Researcher: The target is 3-hydroxyacyl-[acyl-carrier-protein] dehydratase from the Terrabacteria group.

Target sequence: MTTPATPTSAPLSFDANAIRALLPHRWPMLLVDRAYDVIPGKSGYGIKNVTISEPYFAGHYPDQSIMPGVLIVEAMAQLTAVVYASAWLAEAGQSGEAEVAARVGYLGAIRQMKFSRLVVPGDRLTMKVELGRPFDRLTPVTVQASVDGELAAKGSLTVSERTAGDPSGLQ

Starting nanobody, numbered sequentially along the chain: QLQLVESGGGLVQAGGSMRLSCAASGFDNYQAGGWHRQAPGKQRELVAKILVDYTKYDDSVKGRFTISRDNTKNTVYLQMNSLKVEDTAVYYCAAVRFGAFGHPEYWGQGTQVTVSS

In silico complex, binder last:
């Protein structure tokens, strides 16, 4: 028997249509095609199919199409947001008279990010994120991305939690 | 914007069945929703949640109640079977819209379910 603080639900998966319901991002900034083995609020895997039709290849770089490292980080942050949104399912019930404050995660920091392989059109980027224990409304997140089993990026993010409706958070 | 309209409540005898509906208007992506209930003198409590096709139930209703959704009608349902007097409450549907600044929850006005012995 698991404790109330640890979700025990079966792993979740989300196709692209479901991800559009879980994230506010849209083309050309929506970068996660599928999420799978998602443990609500804890961890998950995601897929980004990297294609030549993506608009940033026009500028990065005209002579050689390379996915910008910062967009690899953005894709992993979006997968993190999917894991965050899925935690809503595991949450206990809410009081009916009180306004429900949803937790909101913003990217607060990128830490010790290393890129070890170029990512190019035709690659399938497989991402993994793991949410650590929150401290003072900051959540450390371990992130990595691979192509065909070869590591492309690894590091950590800090997610800054804020009450819904506060526009002062980072986007 | 997003509005939720419950229907299907009323009076039913113990052991009976009832289906509640919650129709969303304002957008067509109602993939995260739920039902809560509030009995007289008690706090509103979770009955069931649905996220895409994944569900969670309060222990008091497992095996008797089923939450489901119909994407084509932007509607979430609660099928209630083997009803008990203790199920008497105002039932509220909820929807969640995931956004950059939070996950605001939207609530319906509630529908009365009364289970008579």
């Amino acid at each position: 028997m698991t404790t109330p603080a640890t979700p025990t639900s079966a792993p979740l998966s989300f196709d692209a249509n479901a991800i559009r319901a879980l994230l506010p991002h849209r083309w050309p900034m929506l970068l996660v095609d599928r999420a799978y083995d998602v443990i609500p609020g804890k961890s998950g895997y995601g897929i980004k199919n990297v294609t030549i039709s993506e608009p940033y290849f026009a500028g990065h770089y005209p002579d050689q199409s390379i996915m910008p490292g910062v967009l690899i980080v953005e894709a992993m942050a979006q997968l993190t947001a999917v894991v965050y949104a899925s935690a809503w399912l595991a949450e206990a019930g809410q009081s009916g008279e009180a306004e429900v404050a949803a937790r909101v995660g913003y990217l607060g920091a990128i830490r010790q990010m290393k890129f070890s392989r170029l990512v190019v059109p035709g690659d399938r980027l497989t991402m993994k994120v793991e949410l650590g224990r929150p401290f003072d409304r900051l959540t450390p997140v371990t992130v990595q991305a691979s192509v065909d089993g070869e590591l492309a990026a690894k590091g950590s993010l800090t997610v800054s939690e804020r009450t819904a409706g506060d526009p002062s958070g980072l986007q | 914007q997003l509005q939720l309209v419950e229907s299907g409540g009323g009076l039913v005898q113990a052991g009976g069945s009832m289906r509640l509906s919650c129709a969303a208007s304002g957008f067509d992506n109602y993939q995260a929703g739920g039902w809560h209930r509030q009995a007289p003198g008690k706090q509103r409590e979770l009955v069931a949640k649905i996220l895409v096709d994944y569900t969670k139930y309060d222990d008091s209703v497992k095996g008797r109640f089923t939450i489901s959704r119909d994407n084509t009608k932007n509607t979430v349902y609660l099928q209630m079977n083997s009803l008990k007097v203790e199920d008497t409450a105002v039932y509220y549907c909820a929807a969640v819209r995931f956004g950059a600044f939070g996950h605001p929850e939207y609530w319906g006005q509630g529908t009365q379910v009364t289970v008579s012995s």

Modeller: The structures and binding effects discussed here are all predicted, not measured.

Researcher: Binder Gly102, in CDR3, only grazes target Val104 and Ala164. Might the Gly102Ser variant be expected to bind more poorly?

Modeller: No; it is predicted to bind better and becomes the incumbent, the design we build on. Serine rests against target Val104 and the pose shifts: binder Phe101 reaches target Thr80 and Ala81, and binder Asp28 forms a salt bridge with target Arg26. Replacing flexible glycine may steady the loop.

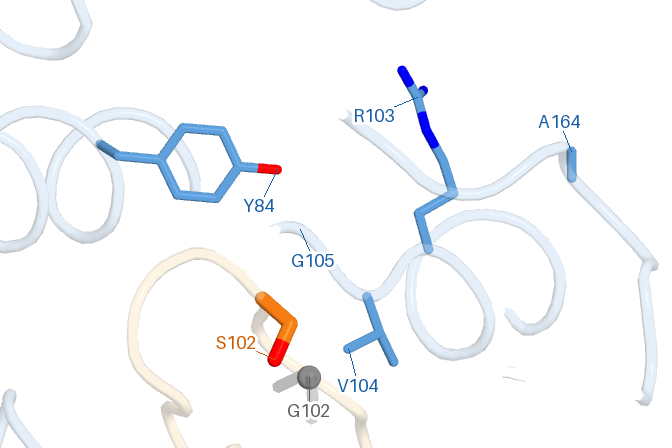
Gly102Ser, with the old side chain gray, the new one orange, and target residues including Val104 and Gly105 blue. Each close-up shows one of several predicted models, with close polar atoms joined by dashes; the text follows the consensus of the predictions, so the two can differ.

Researcher: In CDR2, Tyr54 lies against target Leu12 and Phe14 and hydrogen-bonds to the Ser13 backbone. What does Tyr54Ile do to complex formation?

Modeller: It is predicted to be strongly disfavoured. Isoleucine touches target Leu12, Phe14 and Leu89, but the hydrogen bond goes, along with some packing elsewhere. Hydrophobic contact alone seems insufficient here.

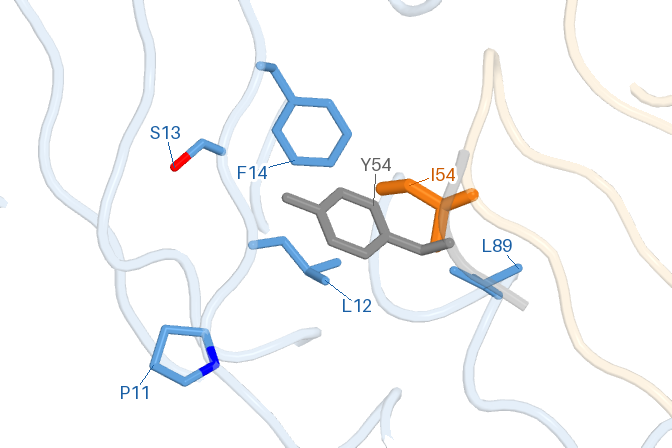
Tyr54Ile beside target Leu12, Ser13, Phe14 and Leu89.

Researcher: Ala32, in CDR1, sits against target Trp88. How does Ala32Pro affect the thermodynamic favourability of binding?

Modeller: It goes down sharply in the prediction, and no reliable pose emerges. Proline restricts the backbone and removes an amide hydrogen, which may suit this loop poorly.

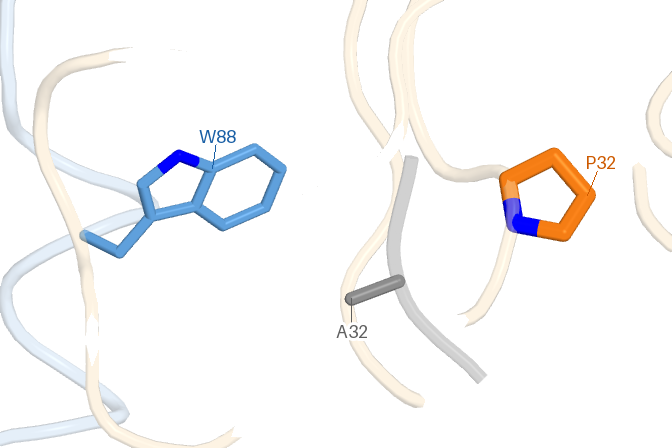
Ala32Pro overlaid on the earlier pose, beside target Trp88.

Researcher: Lys49, in CDR2, contacts target Trp88 and Leu89 and hydrogen-bonds to the backbone of Trp88 and Glu91. Does Lys49Gln help or hurt?

Modeller: It hurts predicted binding badly, leaving the pose uncertain. Shorter, neutral glutamine probably cannot match lysine's reach to the carbonyls at the end of this target helix.

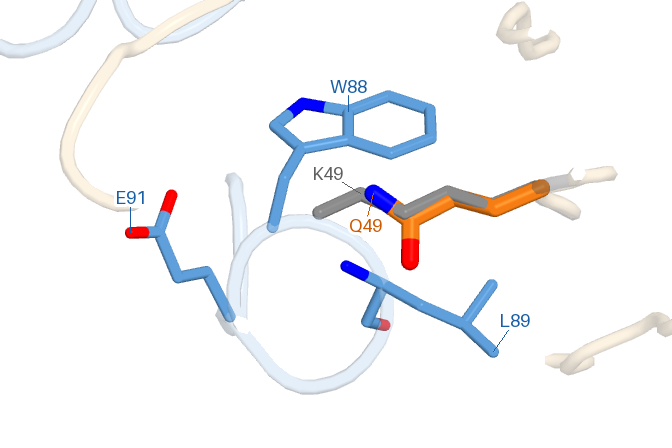
Lys49Gln overlaid on the earlier pose, with target Trp88, Leu89 and Glu91.

Researcher: Back to binder Tyr54, which engages target Leu12 through Phe14. Does the Tyr54Met variant hold on more tightly?

Modeller: Seemingly not; its modelled grip loosens greatly, with no dependable placement. Flexible methionine may be a poor stand-in for a flat ring with a hydrogen-bonding tip.

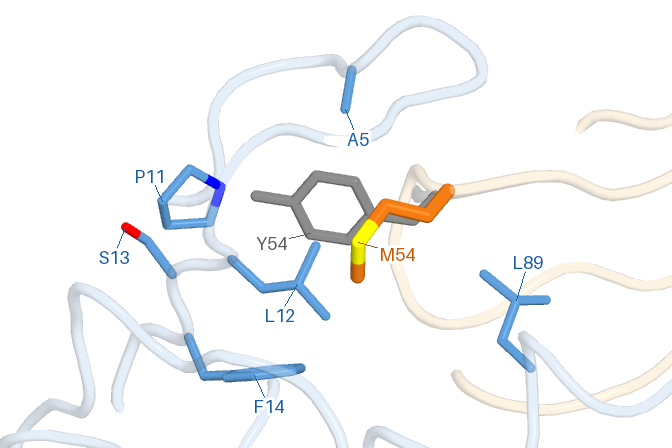
Tyr54Met near target Leu12, Ser13 and Phe14.

Researcher: Gly33, in CDR1, just brushes target Trp88, while CDR3's His103 leans on that tryptophan and hydrogen-bonds to target Glu91. Should Gly33Val/His103Arg go into affinity maturation?

Modeller: No; the pair is predicted to undermine binding severely. There is no trustworthy pose to explain why, and this variant cannot separate the two substitutions.

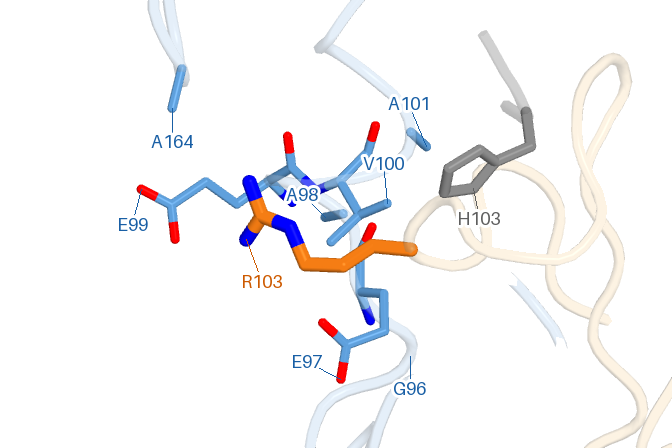
His103Arg overlaid on the earlier pose, near target Gly96 through Ala101.

Researcher: His103Gly removes the binder side chain that meets target Trp88 and Glu91. Might it bind more poorly?

Modeller: Yes, much poorer binding is expected. Glycine merely skims target Ala102, and the pose shifts. Binder Lys49 loses its bond to target Glu91, and binder Asp28 its salt bridge, suggesting that a side chain here helps position the wider interface.

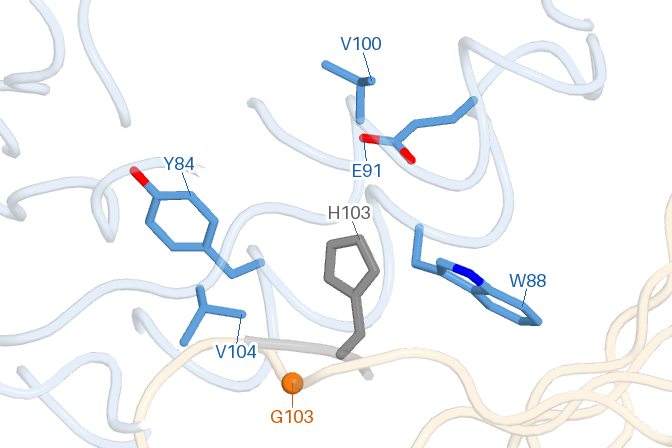
His103Gly with target Tyr84, Trp88 and Glu91.

Researcher: Thr55, in CDR2, has only marginal contact with target Leu89. Predict the effect of Thr55Tyr on complex formation.

Modeller: It is predicted to be heavily disfavoured. The larger ring may not fit, but without a credible pose the contacts offer no explanation.

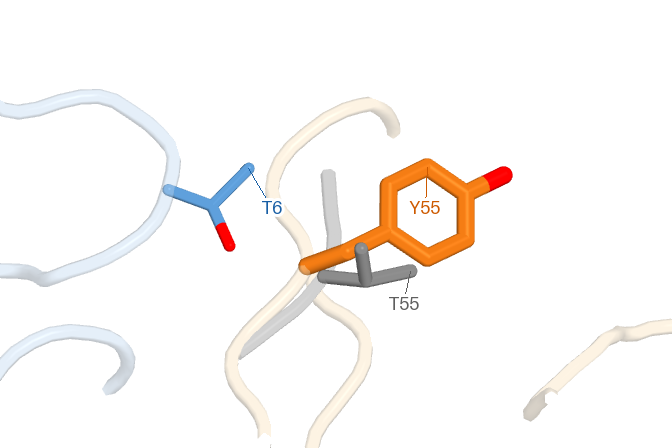
Thr55Tyr overlaid on the earlier pose, near target Thr6.

Researcher: Take binder Gly33, at the edge of target Trp88, and binder His103, against target Trp88 and Glu91. How does Gly33Ala/His103Asp affect the favourability of binding?

Modeller: The computed favourability drops steeply, and the pose is unresolved. Aspartate could repel target Glu91, or alanine could crowd a position that needs glycine; neither effect is isolated.

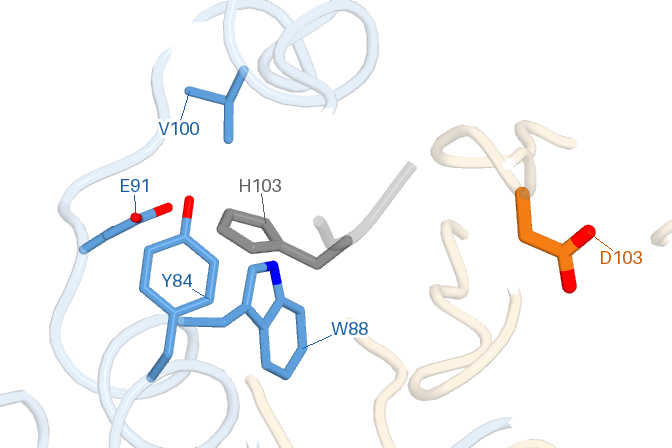
His103Asp overlaid on the earlier pose, with target Tyr84, Trp88 and Glu91.

Researcher: Pro104, in CDR3, rests on target Ala101. Does Pro104Leu help or hurt?

Modeller: It helps predicted binding and joins Gly102Ser in the incumbent. Leucine contacts target Ala102, and binder His103 gains a backbone-to-backbone hydrogen bond with target Arg103. Removing proline plausibly lets CDR3 pair with this target strand, outweighing the loss of the histidine's bond to target Glu91 and of binder Asp28's salt bridge.

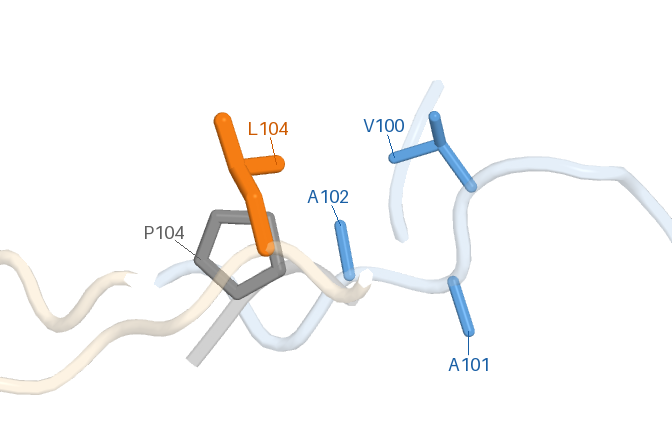
Pro104Leu beside target Val100, Ala101 and Ala102.

Researcher: In CDR3, Gly99 grazes target Leu22 and Pro24. Binder Phe101 nestles among target Thr80, Ala81, Tyr84, Gly105, Tyr106, Leu107 and Val159, with a backbone bond to Gly105. Does Gly99Phe/Phe101Leu hold on more tightly?

Modeller: Seemingly not; its predicted grip is far looser. Binder Leu101 retains only target Val159, binder Phe99 scarcely reaches target Pro24, and the backbone bond to target Arg103 disappears. An underfilled pocket is a likely cause, although the substitution at 99 may contribute.

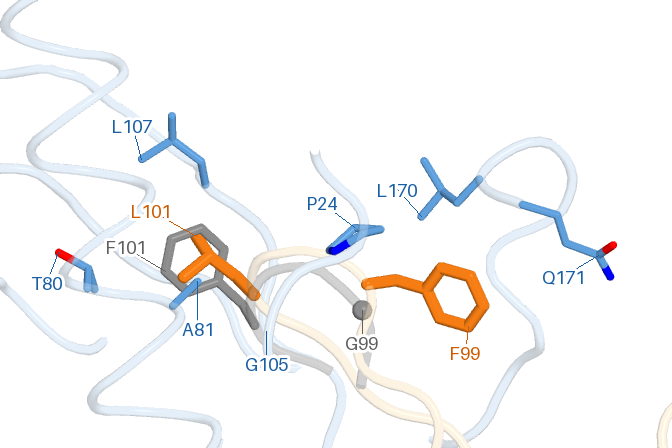
Gly99Phe/Phe101Leu with target Pro24, Thr80, Ala81, Gly105 and Leu107.

Researcher: The incumbent's Gly99 still skims target Leu22 and Pro24, and its His103 contacts target Trp88 and Arg103. Should Gly99Leu/His103Arg go into affinity maturation?

Modeller: Yes; the pair is predicted to boost binding, and both enter the incumbent. Leucine hardly touches target Pro24. The new arginine keeps histidine's packing and backbone bond and adds a salt bridge to target Glu91, despite the like charge of target Arg103 nearby. Binder Tyr106 now meets target Val100, and binder Trp107 pairs backbones with target Glu99.

The salt bridge and longer pairing may explain the gain, though neither substitution is tested alone. The result also casts suspicion on valine in Gly33Val/His103Arg, but that variant has a different background.

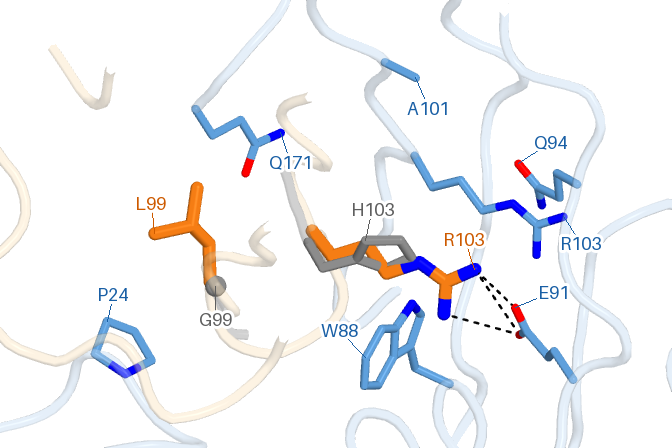
Gly99Leu/His103Arg with target Pro24, Trp88, Glu91 and Arg103.

Researcher: Binder Tyr54 still lies on target Leu12 and Phe14 and bonds to Ser13. Might Tyr54Trp bind more poorly?

Modeller: Yes, poorer binding is expected. Tryptophan keeps those contacts and adds target Thr6, while binder Glu105 loses a hydrogen bond to target Trp88. The local contacts don't explain the decline; perhaps the larger ring nudges the rest of the binder.

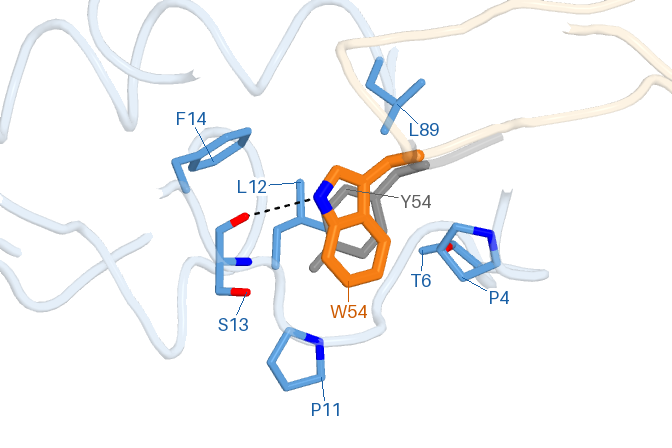
Tyr54Trp beside target Thr6, Leu12, Ser13 and Phe14.

Researcher: Tyr54Ser/Ser102Trp replaces that same tyrosine and binder Ser102, which touches target Val104 and bonds to the Gly105 backbone. What happens to complex formation?

Modeller: It is predicted to be strongly disfavoured. Binder Ser54 makes only glancing contacts, and Trp102 stays on target Val104. Both positions lose their hydrogen bonds, and binder Trp107 parts from target Glu99. Either substitution could be responsible.

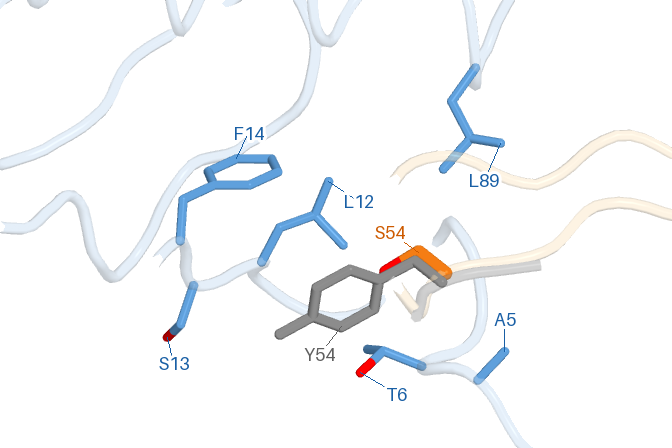
Tyr54Ser near target Leu12, Ser13, Phe14 and Leu89.

Researcher: In CDR1, Asn29 touches target Ala21, and Ala32 touches target Trp88. How does Asn29Ser/Ala32Pro affect the favourability of binding?

Modeller: It goes down in the prediction. Proline still meets target Trp88, but serine has no stable contact and binder Gln31 leaves target Ala21. Hydrogen bonds from binder Lys56 to target Glu91 and binder Glu105 to target Trp88 also vanish. Proline may distort the loop, though the shorter serine could share the blame.

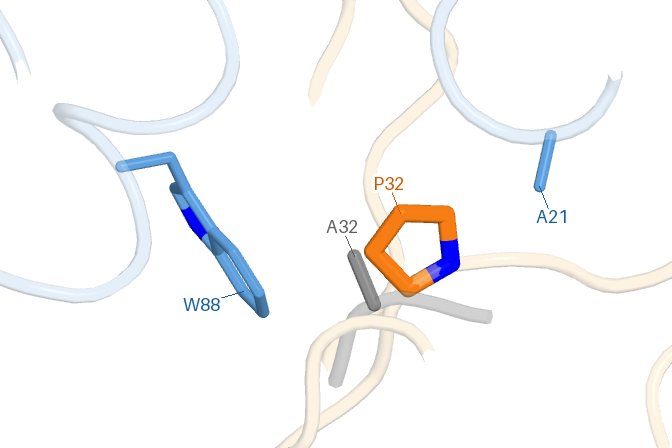
Ala32Pro with target Ala21 and Trp88.

Researcher: Binder Lys49 still lies along target Trp88 and Leu89, bonding to the Trp88 and Glu91 backbone. Does Lys49Leu hold on more tightly?

Modeller: Seemingly not; its modelled grip loosens. Leucine contacts target Trp88, Leu89 and Ala92 but makes neither hydrogen bond, and binder Lys56 and Leu104 lose contacts too. Together with the glutamine result, this suggests that lysine's charged tip matters.

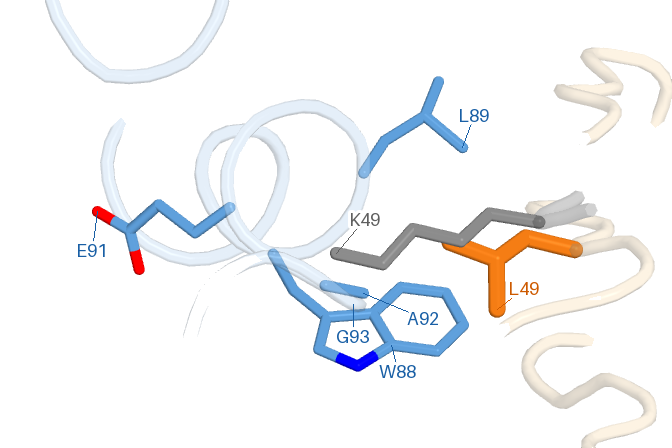
Lys49Leu beside target Trp88, Leu89, Glu91 and Ala92.

Researcher: Which design is best overall?

Modeller: The incumbent carrying Gly99Leu/Ser102/His103Arg/Pro104Leu, with its serine coming from Gly102Ser, is predicted to bind far better than the start, with a confidently modelled interface.

Final sequence: QLQLVESGGGLVQAGGSMRLSCAASGFDNYQAGGWHRQAPGKQRELVAKILVDYTKYDDSVKGRFTISRDNTKNTVYLQMNSLKVEDTAVYYCAAVRFLAFSRLEYWGQGTQVTVSS

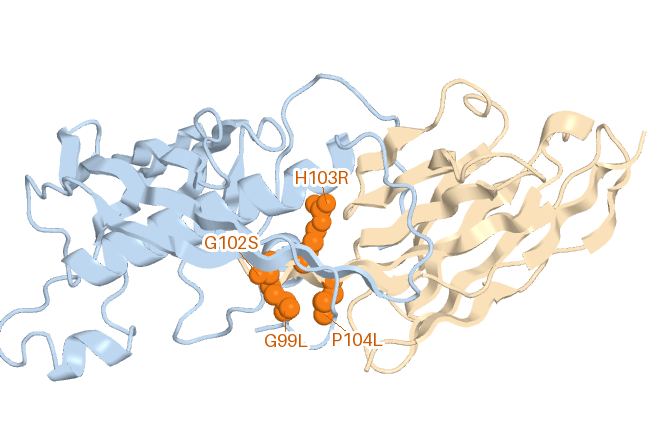
The final complex, with the target pale blue, the binder pale orange and side chains that differ from the start as orange spheres.

Researcher: What does this target want from a binder?

Modeller: The predictions favour a CDR3 that pairs its backbone with target Glu99 through Gly105. On the binder, that goes with aromatic Phe101 in the pocket, small polar Ser102, Arg103 reaching target Glu91, and leucine rather than proline at 104. Binder Leu99 has no demonstrated role of its own.

They also favour keeping binder Ala32, Leu51, Val96 and Phe98 around target Trp88, binder Lys49 bonding to the end of that helix, and binder Tyr54 combining ring packing with a hydrogen bond.

They argue against replacing that lysine or tyrosine, or giving the binder proline at 32, tyrosine at 55 or glycine at 103. Enlarging positions 33 or 102, shrinking 101 and placing aspartate at 103 also look risky, although that evidence comes only from paired substitutions.